Client: A phenylalanine sits on a helix of my target, the Stage 0 sporulation protein A homolog from a Clostridia bacterium, among lysines and other hydrophobic residues. What suits that surface in a 70-residue minibinder?

Target: MRILIIDDSKFSQITTAKMLRSVIPDIEVIFADDGEQGWQRYREYRPDYVFVDLLMPNMDGQTLIKMIKKDNHEANIVVISADVQHSVRQELEEFGIRAFFNKPFSVEKAQSVAKLIKGDE

Starting binder: MELSDEELEEIRERIDKVADEYVDILEDNDEIFLELYKASEILIAKKNGKFSEDDERVILKAIEIIERLQ

Structure prediction before any mutation:
Amino acid sequence: MRILIIDDSKFSQITTAKMLRSVIPDIEVIFADDGEQGWQRYREYRPDYVFVDLLMPNMDGQTLIKMIKKDNHEANIVVISADVQHSVRQELEEFGIRAFFNKPFSVEKAQSVAKLIKGDE
Amino acid sequence: MELSDEELEEIRERIDKVADEYVDILEDNDEIFLELYKASEILIAKKNGKFSEDDERVILKAIEIIERLQ
Repeated sequence: MRILIIDDSKFSQITTAKMLRSVIPDIEVIFADDGEQGWQRYREYRPDYVFVDLLMPNMDGQTLIKMIKKDNHEANIVVISADVQHSVRQELEEFGIRAFFNKPFSVEKAQSVAKLIKGDE
Repeated sequence: MELSDEELEEIRERIDKVADEYVDILEDNDEIFLELYKASEILIAKKNGKFSEDDERVILKAIEIIERLQ
């Protein structure tokens, strides 16, 4: 399974990957530091799951999610972000994201992701 | 507090290094993990911005943690 983590914080990238690896065996993790790199690496690597931080400089995560869903409406997108307005979360849920988690990402939240992935199999 | 761009970059690099070198300690210690996580978010989001008193407190706590781990 290939996972793309898009976050402008290296600390967040590394710790998110560690949490996911602790509950999901045999994952390949690819990182992207902003939305533009995230779009490039999404197209290059065709990941099974995409983890998106909404609050990034340059291209925000909402724009990135819309671009990915336009390209593939069945893309498995998980959002990990700081507190956002309720309307933003509602809009993303209407785009068909798989889940929304507030930061910080934890082992418990990673377990919720593992259940989603297992349910798809 | 006011930190130069160079000082901010150094602190970010040290936080990132802790994630690389001490990830197992971070996984087993929610309090340390949360404090470093908060600091990392502040430093990335407020790179050229103004730090509130609360933000300063989080950054200073993170520096203390980093120094104890290294």

Consultant: We can compare each round of binder mutations with the reference, meaning the best design so far. All structures and outcomes here are computed predictions about the interface, not measurements.

Client: How's predicted binding affected by L36I/Y37R?

Consultant: Negatively. These mutations reshape a hydrophobic side chain and replace an aromatic ring with a positive charge in the binder's third helix. Neither design docks reliably, so contacts can't explain the loss.

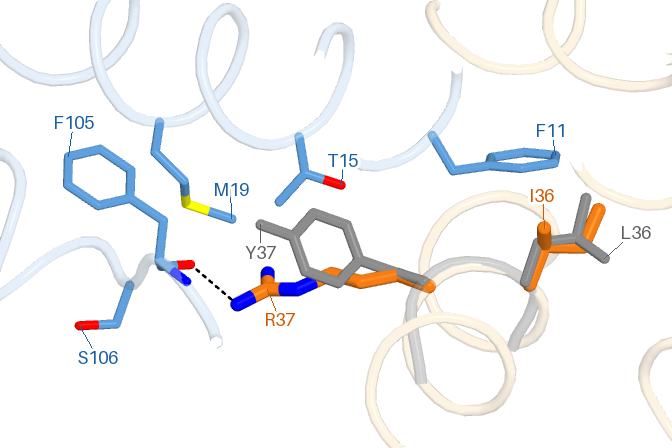
L36I/Y37R near target Phe11, Thr15 and Met19, with the old binder overlaid on the new pose, old side chains gray, new ones orange and target residues blue. These views use one predicted model apiece and draw its polar contacts as dashes; only those that persist from model to model count as bonds in the text.

Client: Is L34F/I44S a predicted improvement or a regression?

Consultant: A regression. The third helix gains a ring at 34 and trades a hydrophobic side chain for a small polar one at 44. There is still no dependable placement to interpret.

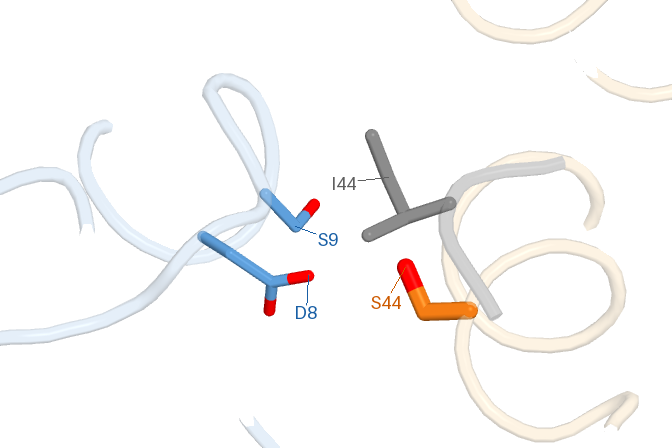
I44S beside target Asp8 and Ser9.

Client: Can E27F out-bind the reference?

Consultant: Yes, by a wide predicted margin. The binder now takes a definite position, with Phe27 in its second helix resting against target Lys18 and Met19. A ring plausibly suits methionine and lysine's hydrocarbon stem better than glutamate does. This becomes the reference.

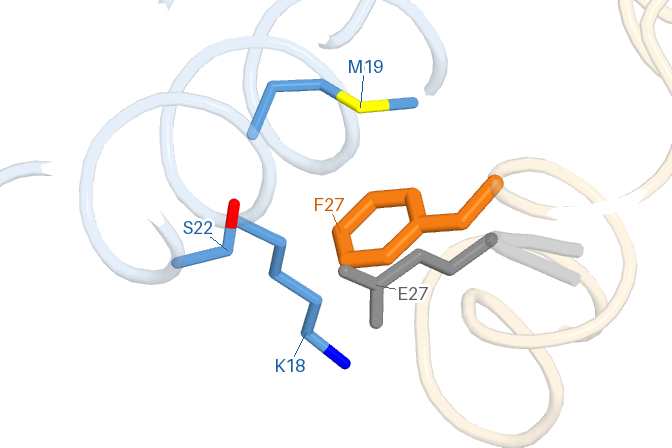
E27F with target Lys18, Met19 and Ser22.

Client: Does A19P/D20Q/L26A gain or lose affinity?

Consultant: It loses much of its predicted affinity, and its defined placement too. In the reference, binder Ala19 touches target Phe11 and Ile14, binder Leu26 also meets Phe11, and the backbone at 19 and 20 hydrogen-bonds to target Lys18. Proline may distort the first helix while alanine removes packing at 26, but the effects can't be separated.

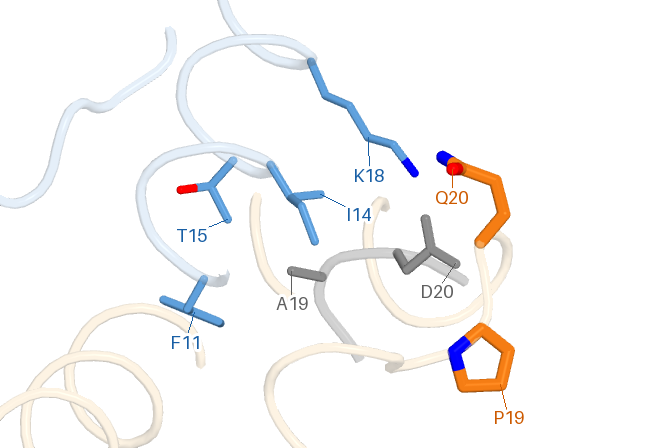
A19P/D20Q overlaid on the earlier pose, with target Phe11, Ile14 and Lys18.

Client: Up, down or flat: how does I44Y affect modelled binding?

Consultant: Down, sharply. Binder Ile44, in the third helix, lies against target Ser9, and with tyrosine the binder no longer settles. The larger ring may not fit there.

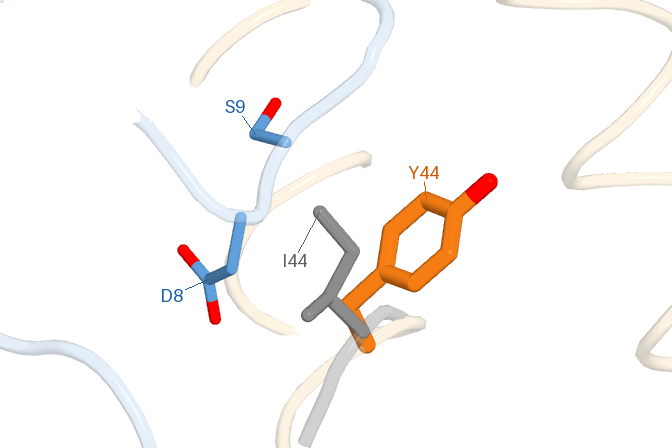
I44Y overlaid on the earlier pose, with target Asp8 and Ser9.

Client: How's binding affected by A19E/D20E?

Consultant: Very negatively in the prediction, with no reliable docking. Both positions offer backbone hydrogen bonds to target Lys18 in the reference. D20E only lengthens an acid, so I suspect A19E more: it puts bulk and charge where alanine nestles against target Phe11 and Ile14.

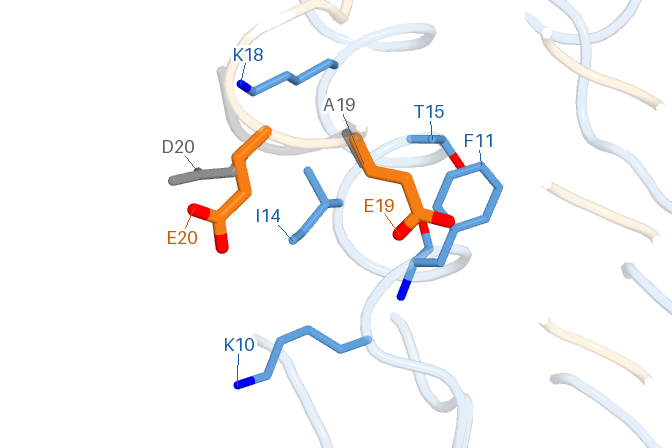
A19E/D20E overlaid on the earlier pose, with target Phe11, Ile14 and Lys18.

Client: Is I15Y/F33L an improvement or a regression?

Consultant: A large predicted regression. Binder Ile15 contacts target Phe11, while binder Phe33 spans target Phe11, Thr15, Met19 and Pro104. The variant has no clear placement. Tyrosine could crowd the first contact, or leucine could underfill the broader patch.

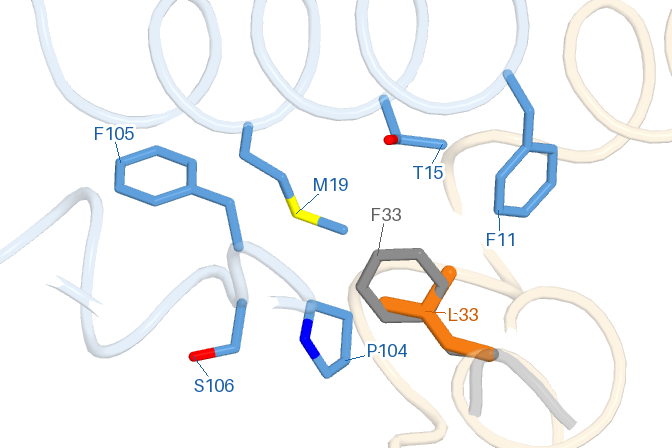
F33L overlaid on the earlier pose, with target Phe11, Thr15, Met19 and Pro104.

Client: Can K47A out-bind the reference?

Consultant: No, it's predicted to tie. Neither lysine nor alanine at this binder loop position keeps a lasting contact with the target, which fits the indifference. The reference keeps lysine.

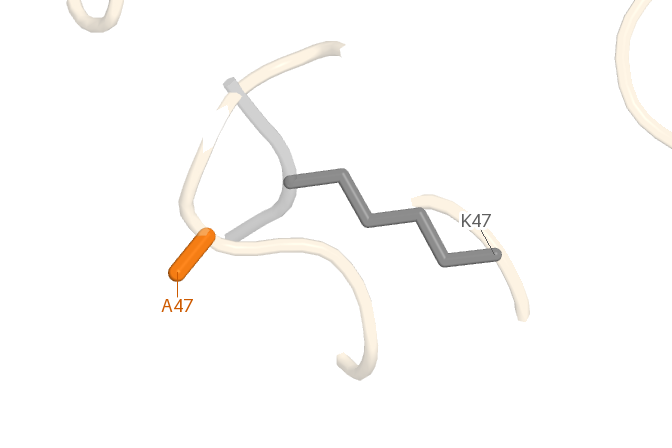
K47A, with no target residue near enough to draw.

Client: Does D16E/D20M/L26I gain or lose affinity?

Consultant: It loses predicted affinity. Binder Glu16 still touches target Lys10 but lacks aspartate's hydrogen bond to the target Phe11 backbone, and position 26 lets go of Phe11. Binder Ala19 also loses its bond to target Lys18, and binder Leu34 leaves target Pro104. New packing of binder Met20 against target Ile14 and a salt bridge from binder Asp24 to Lys18 apparently don't compensate.

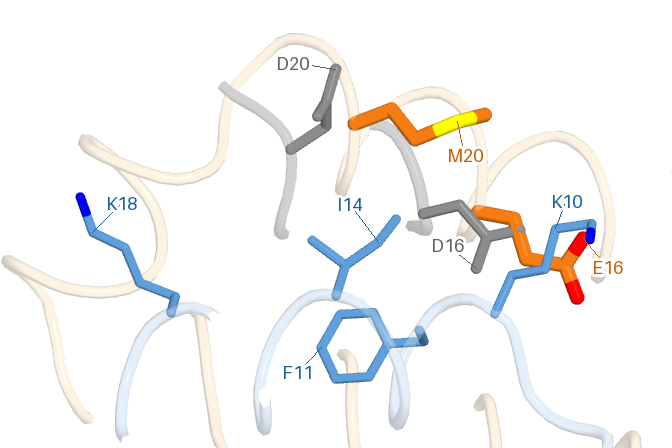
D16E/D20M with target Lys10, Phe11, Ile14 and Lys18.

Client: Up, down or flat for F27Y/F33I/S40F?

Consultant: Far down in predicted binding, and the placement becomes uncertain. Position 27 adds a hydroxyl beside target Lys18 and Met19, position 33 loses its broadly packed ring, and the small binder Ser40 turns bulky against target Phe11. Any of these could be responsible.

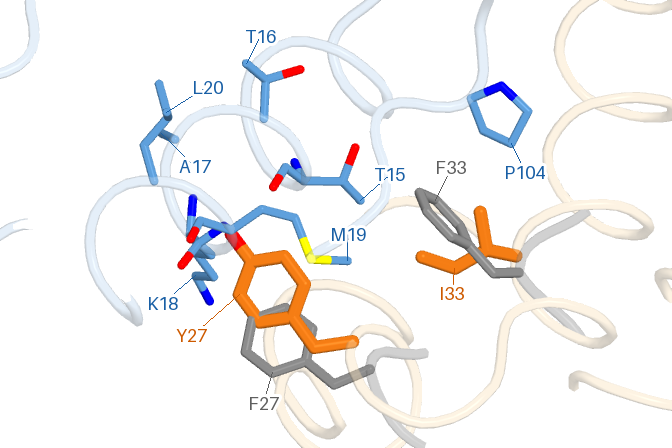
F27Y/F33I overlaid on the earlier pose, with target Thr15, Lys18, Met19 and Pro104.

Client: How's predicted binding affected by D5K/F27L?

Consultant: Positively, and both mutations join the reference. Where Phe27 meets target Lys18 and Met19, Leu27 meets target Ile14 and hydrogen-bonds to Lys18 through its backbone. The binder shifts: its Asp16 bonds to target Ser9, and its Ala19 leaves Ile14 and Lys18 for target Lys10, which binder Val23 also reaches. Position 5 has no persistent contact either way, so F27L seems the likelier cause, though this round doesn't isolate it.

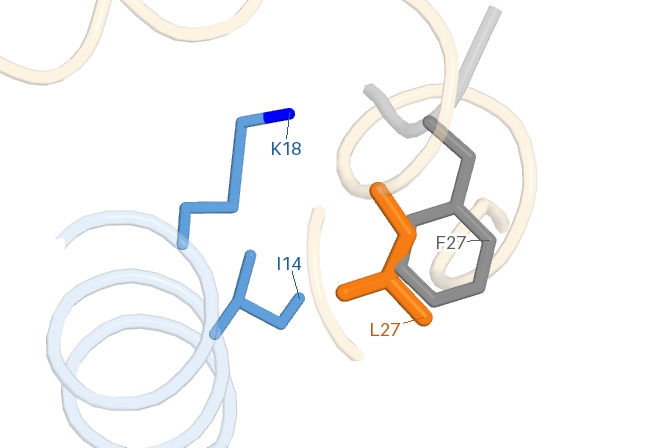
F27L with target Ile14 and Lys18, the old binder overlaid on the new pose.

Client: Is L26K/D28E/Y37Q an improvement or a regression over that reference?

Consultant: A severe predicted regression, without a trustworthy docking. Binder Leu26 covers target Phe11 and Ile14, while binder Tyr37 lies against target Thr15, Met19 and Pro104 and hydrogen-bonds to the target Phe105 backbone. Lysine and glutamine probably serve those largely nonpolar surfaces poorly. Binder Asp28 only grazes target Lys18, making it a weaker suspect.

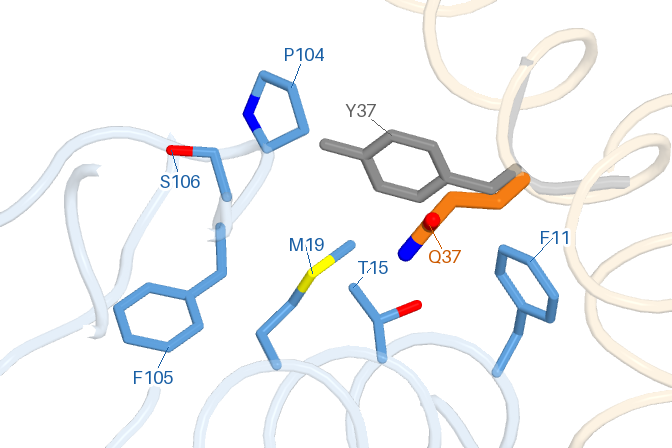
Y37Q overlaid on the earlier pose, with target Thr15, Met19, Pro104 and Phe105.

Client: Can I44Y, made on the current reference, out-bind it?

Consultant: No, it's predicted to fall short. Binder Ile44 now sits against target Pro104. Tyrosine keeps that contact and adds target Lys103, but binder Tyr37 loses its own hold on Pro104. As before, the ring may be too bulky for its surroundings.

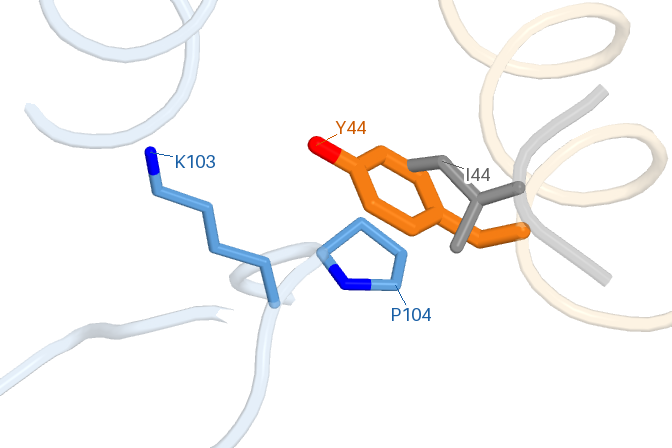
I44Y with target Lys103 and Pro104.

Client: Does D16L/L26I gain or lose affinity?

Consultant: It's expected to lose a great deal. Leucine can't reproduce the hydrogen bond from binder Asp16 to target Ser9, and only brushes target Lys10 and Phe11. Binder Ile26 keeps target Ile14 and Lys18 but again misses Phe11. Binder Tyr37 also trades target Met19 and Pro104 for Phe11. Either mutation could drive the loss.

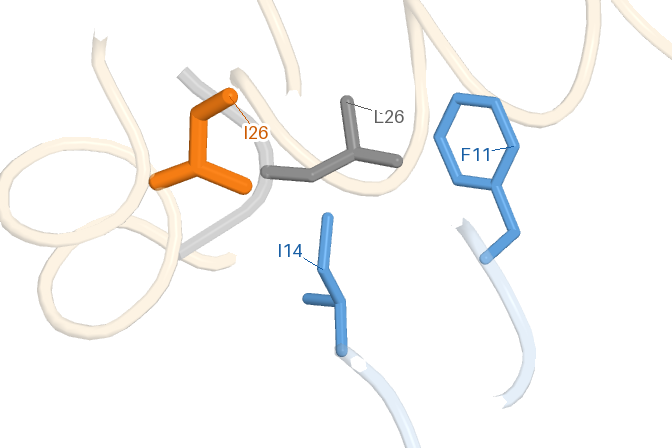
L26I with target Phe11 and Ile14.

Client: Up, down or flat for V23E?

Consultant: Steeply down in predicted binding. Val23, in the binder's second helix, rests on target Lys10 and Ile14. Glutamate instead forms a salt bridge with target Lys18, and the binder shifts, separating its Asp16 from target Ser9 and its Leu26 from Ile14. The charge pair seems to come at the expense of a better arrangement.

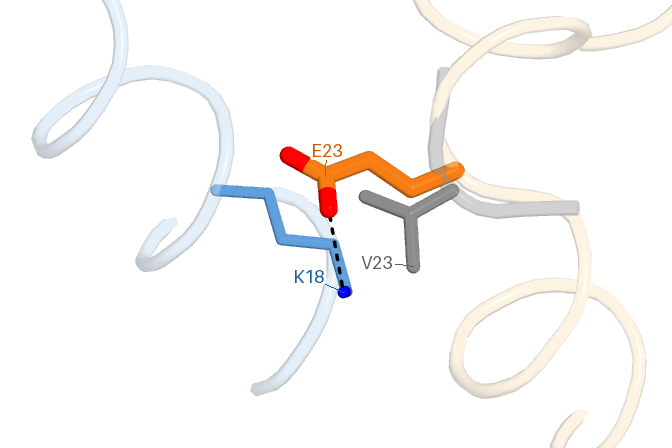
V23E with target Lys18, the old binder overlaid on the new pose.

Client: How's binding affected by N29L/F33L?

Consultant: Very negatively, as modelled, and the binder has no settled position. Its loop residue Asn29 scarcely reaches target Lys18, whereas its Phe33 contacts target Phe11, Ile14, Thr15, Lys18 and Met19. Losing that ring is the likelier cause, though F33L again comes with another mutation.

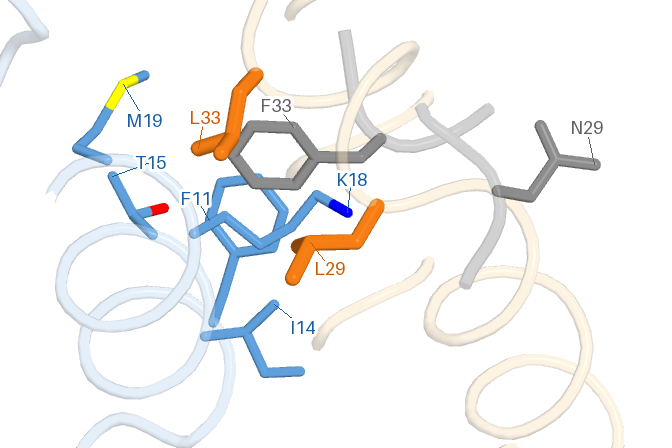
N29L/F33L overlaid on the earlier pose, with target Phe11, Ile14, Thr15, Lys18 and Met19.

Client: Is F33R/Y37L an improvement or a regression?

Consultant: A predicted regression. Binder Arg33 retains target Phe11, Thr15 and Met19, loses Ile14 and Lys18, and takes over tyrosine's hydrogen bond to the target Phe105 backbone. Binder Leu37 moves to target Phe11, Ser12 and Lys103, and the shifted binder loses its bond to target Ser9. Arginine's long side chain may partly stand in for the missing rings.

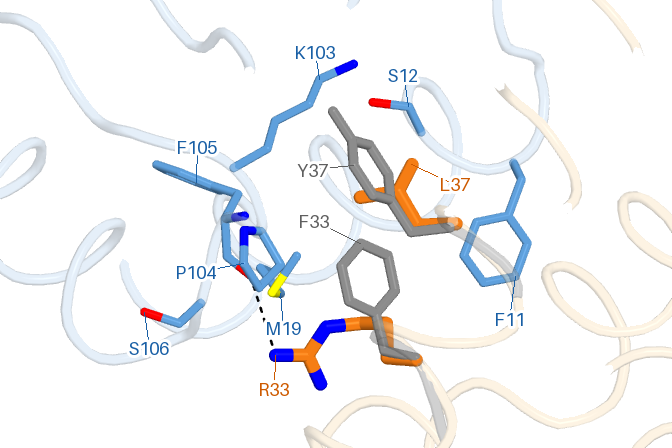
F33R/Y37L with target Phe11, Met19, Lys103 and Phe105, the old binder overlaid on the new pose.

Client: Can V23E/S40V/E67R out-bind the reference?

Consultant: Yes, by a large predicted margin, and all three carry forward. Binder Glu23 keeps valine's contacts with target Lys10 and Ile14 and adds a salt bridge to Lys10. Binder Val40 meets target Phe11, as serine does, and binder Tyr37 now touches that ring too. Position 67, in the fourth helix, has no sustained contact before or after.

Since V23E alone does badly, one or both companions must matter. Perhaps the more hydrophobic Val40 steadies the binder so that glutamate pairs with Lys10 rather than target Lys18, but a contribution from E67R can't be excluded.

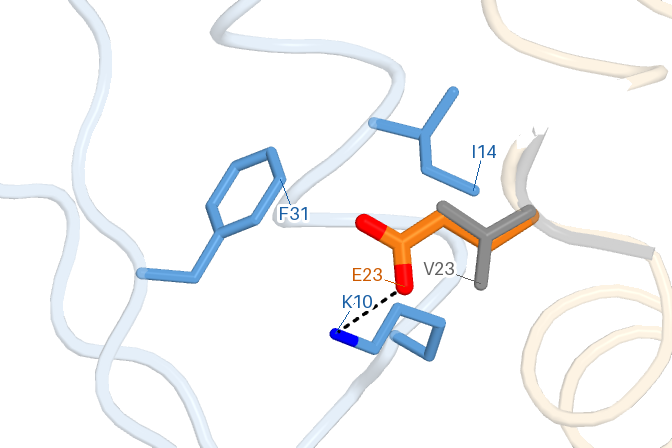
V23E with target Lys10, Ile14 and Phe31.

Client: Which design is best overall?

Consultant: That one, which carries D5K/V23E/E27L/S40V/E67R. It has a confidently modelled interface and is predicted to bind far better than the start.

Final binder: MELSKEELEEIRERIDKVADEYEDILLDNDEIFLELYKAVEILIAKKNGKFSEDDERVILKAIEIIRRLQ

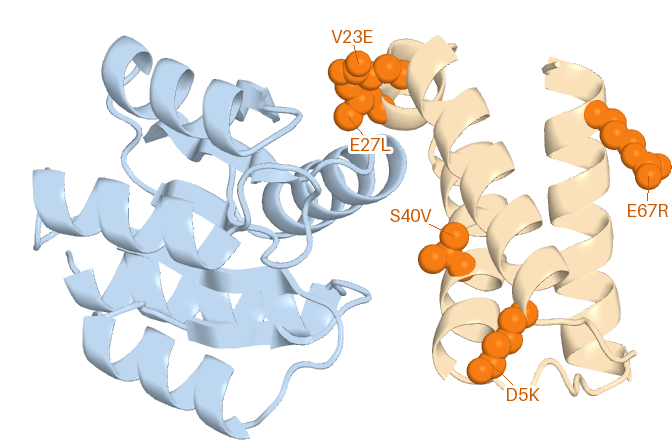
The final complex, with the target pale blue, the binder pale orange and side chains that differ from the start as orange spheres.

Client: So what does this target want from a binder?

Consultant: The predictions favor a hydrophobic enclosure for target Phe11, built from binder Ile15, Ala19, Leu26, Phe33, Leu36, Tyr37 and Val40. Within it, they point to a small residue at 19, leucine over isoleucine at 26, and aromatic rings at 33 and 37 that extend to target Thr15 and Met19. A hydrophobic residue at 27 is favored beside target Ile14 and Lys18.

Polar contacts surround that core. Binder Asp16 hydrogen-bonds to target Ser9 and the Phe11 backbone, and binder Tyr37 to the target Phe105 backbone. Binder Glu23, Asp30 and Lys47 pair with target Lys10, Lys18 and Asp83 respectively, although Asp30 is untested and Lys47 is dispensable in an earlier pose.

The predictions discourage proline or glutamate at 19, tyrosine at 44, replacing Asp16, and removing the rings at 33 and 37, though most of that evidence comes from combined mutations. They favor glutamate at 23 only in a setting where the surrounding packing survives.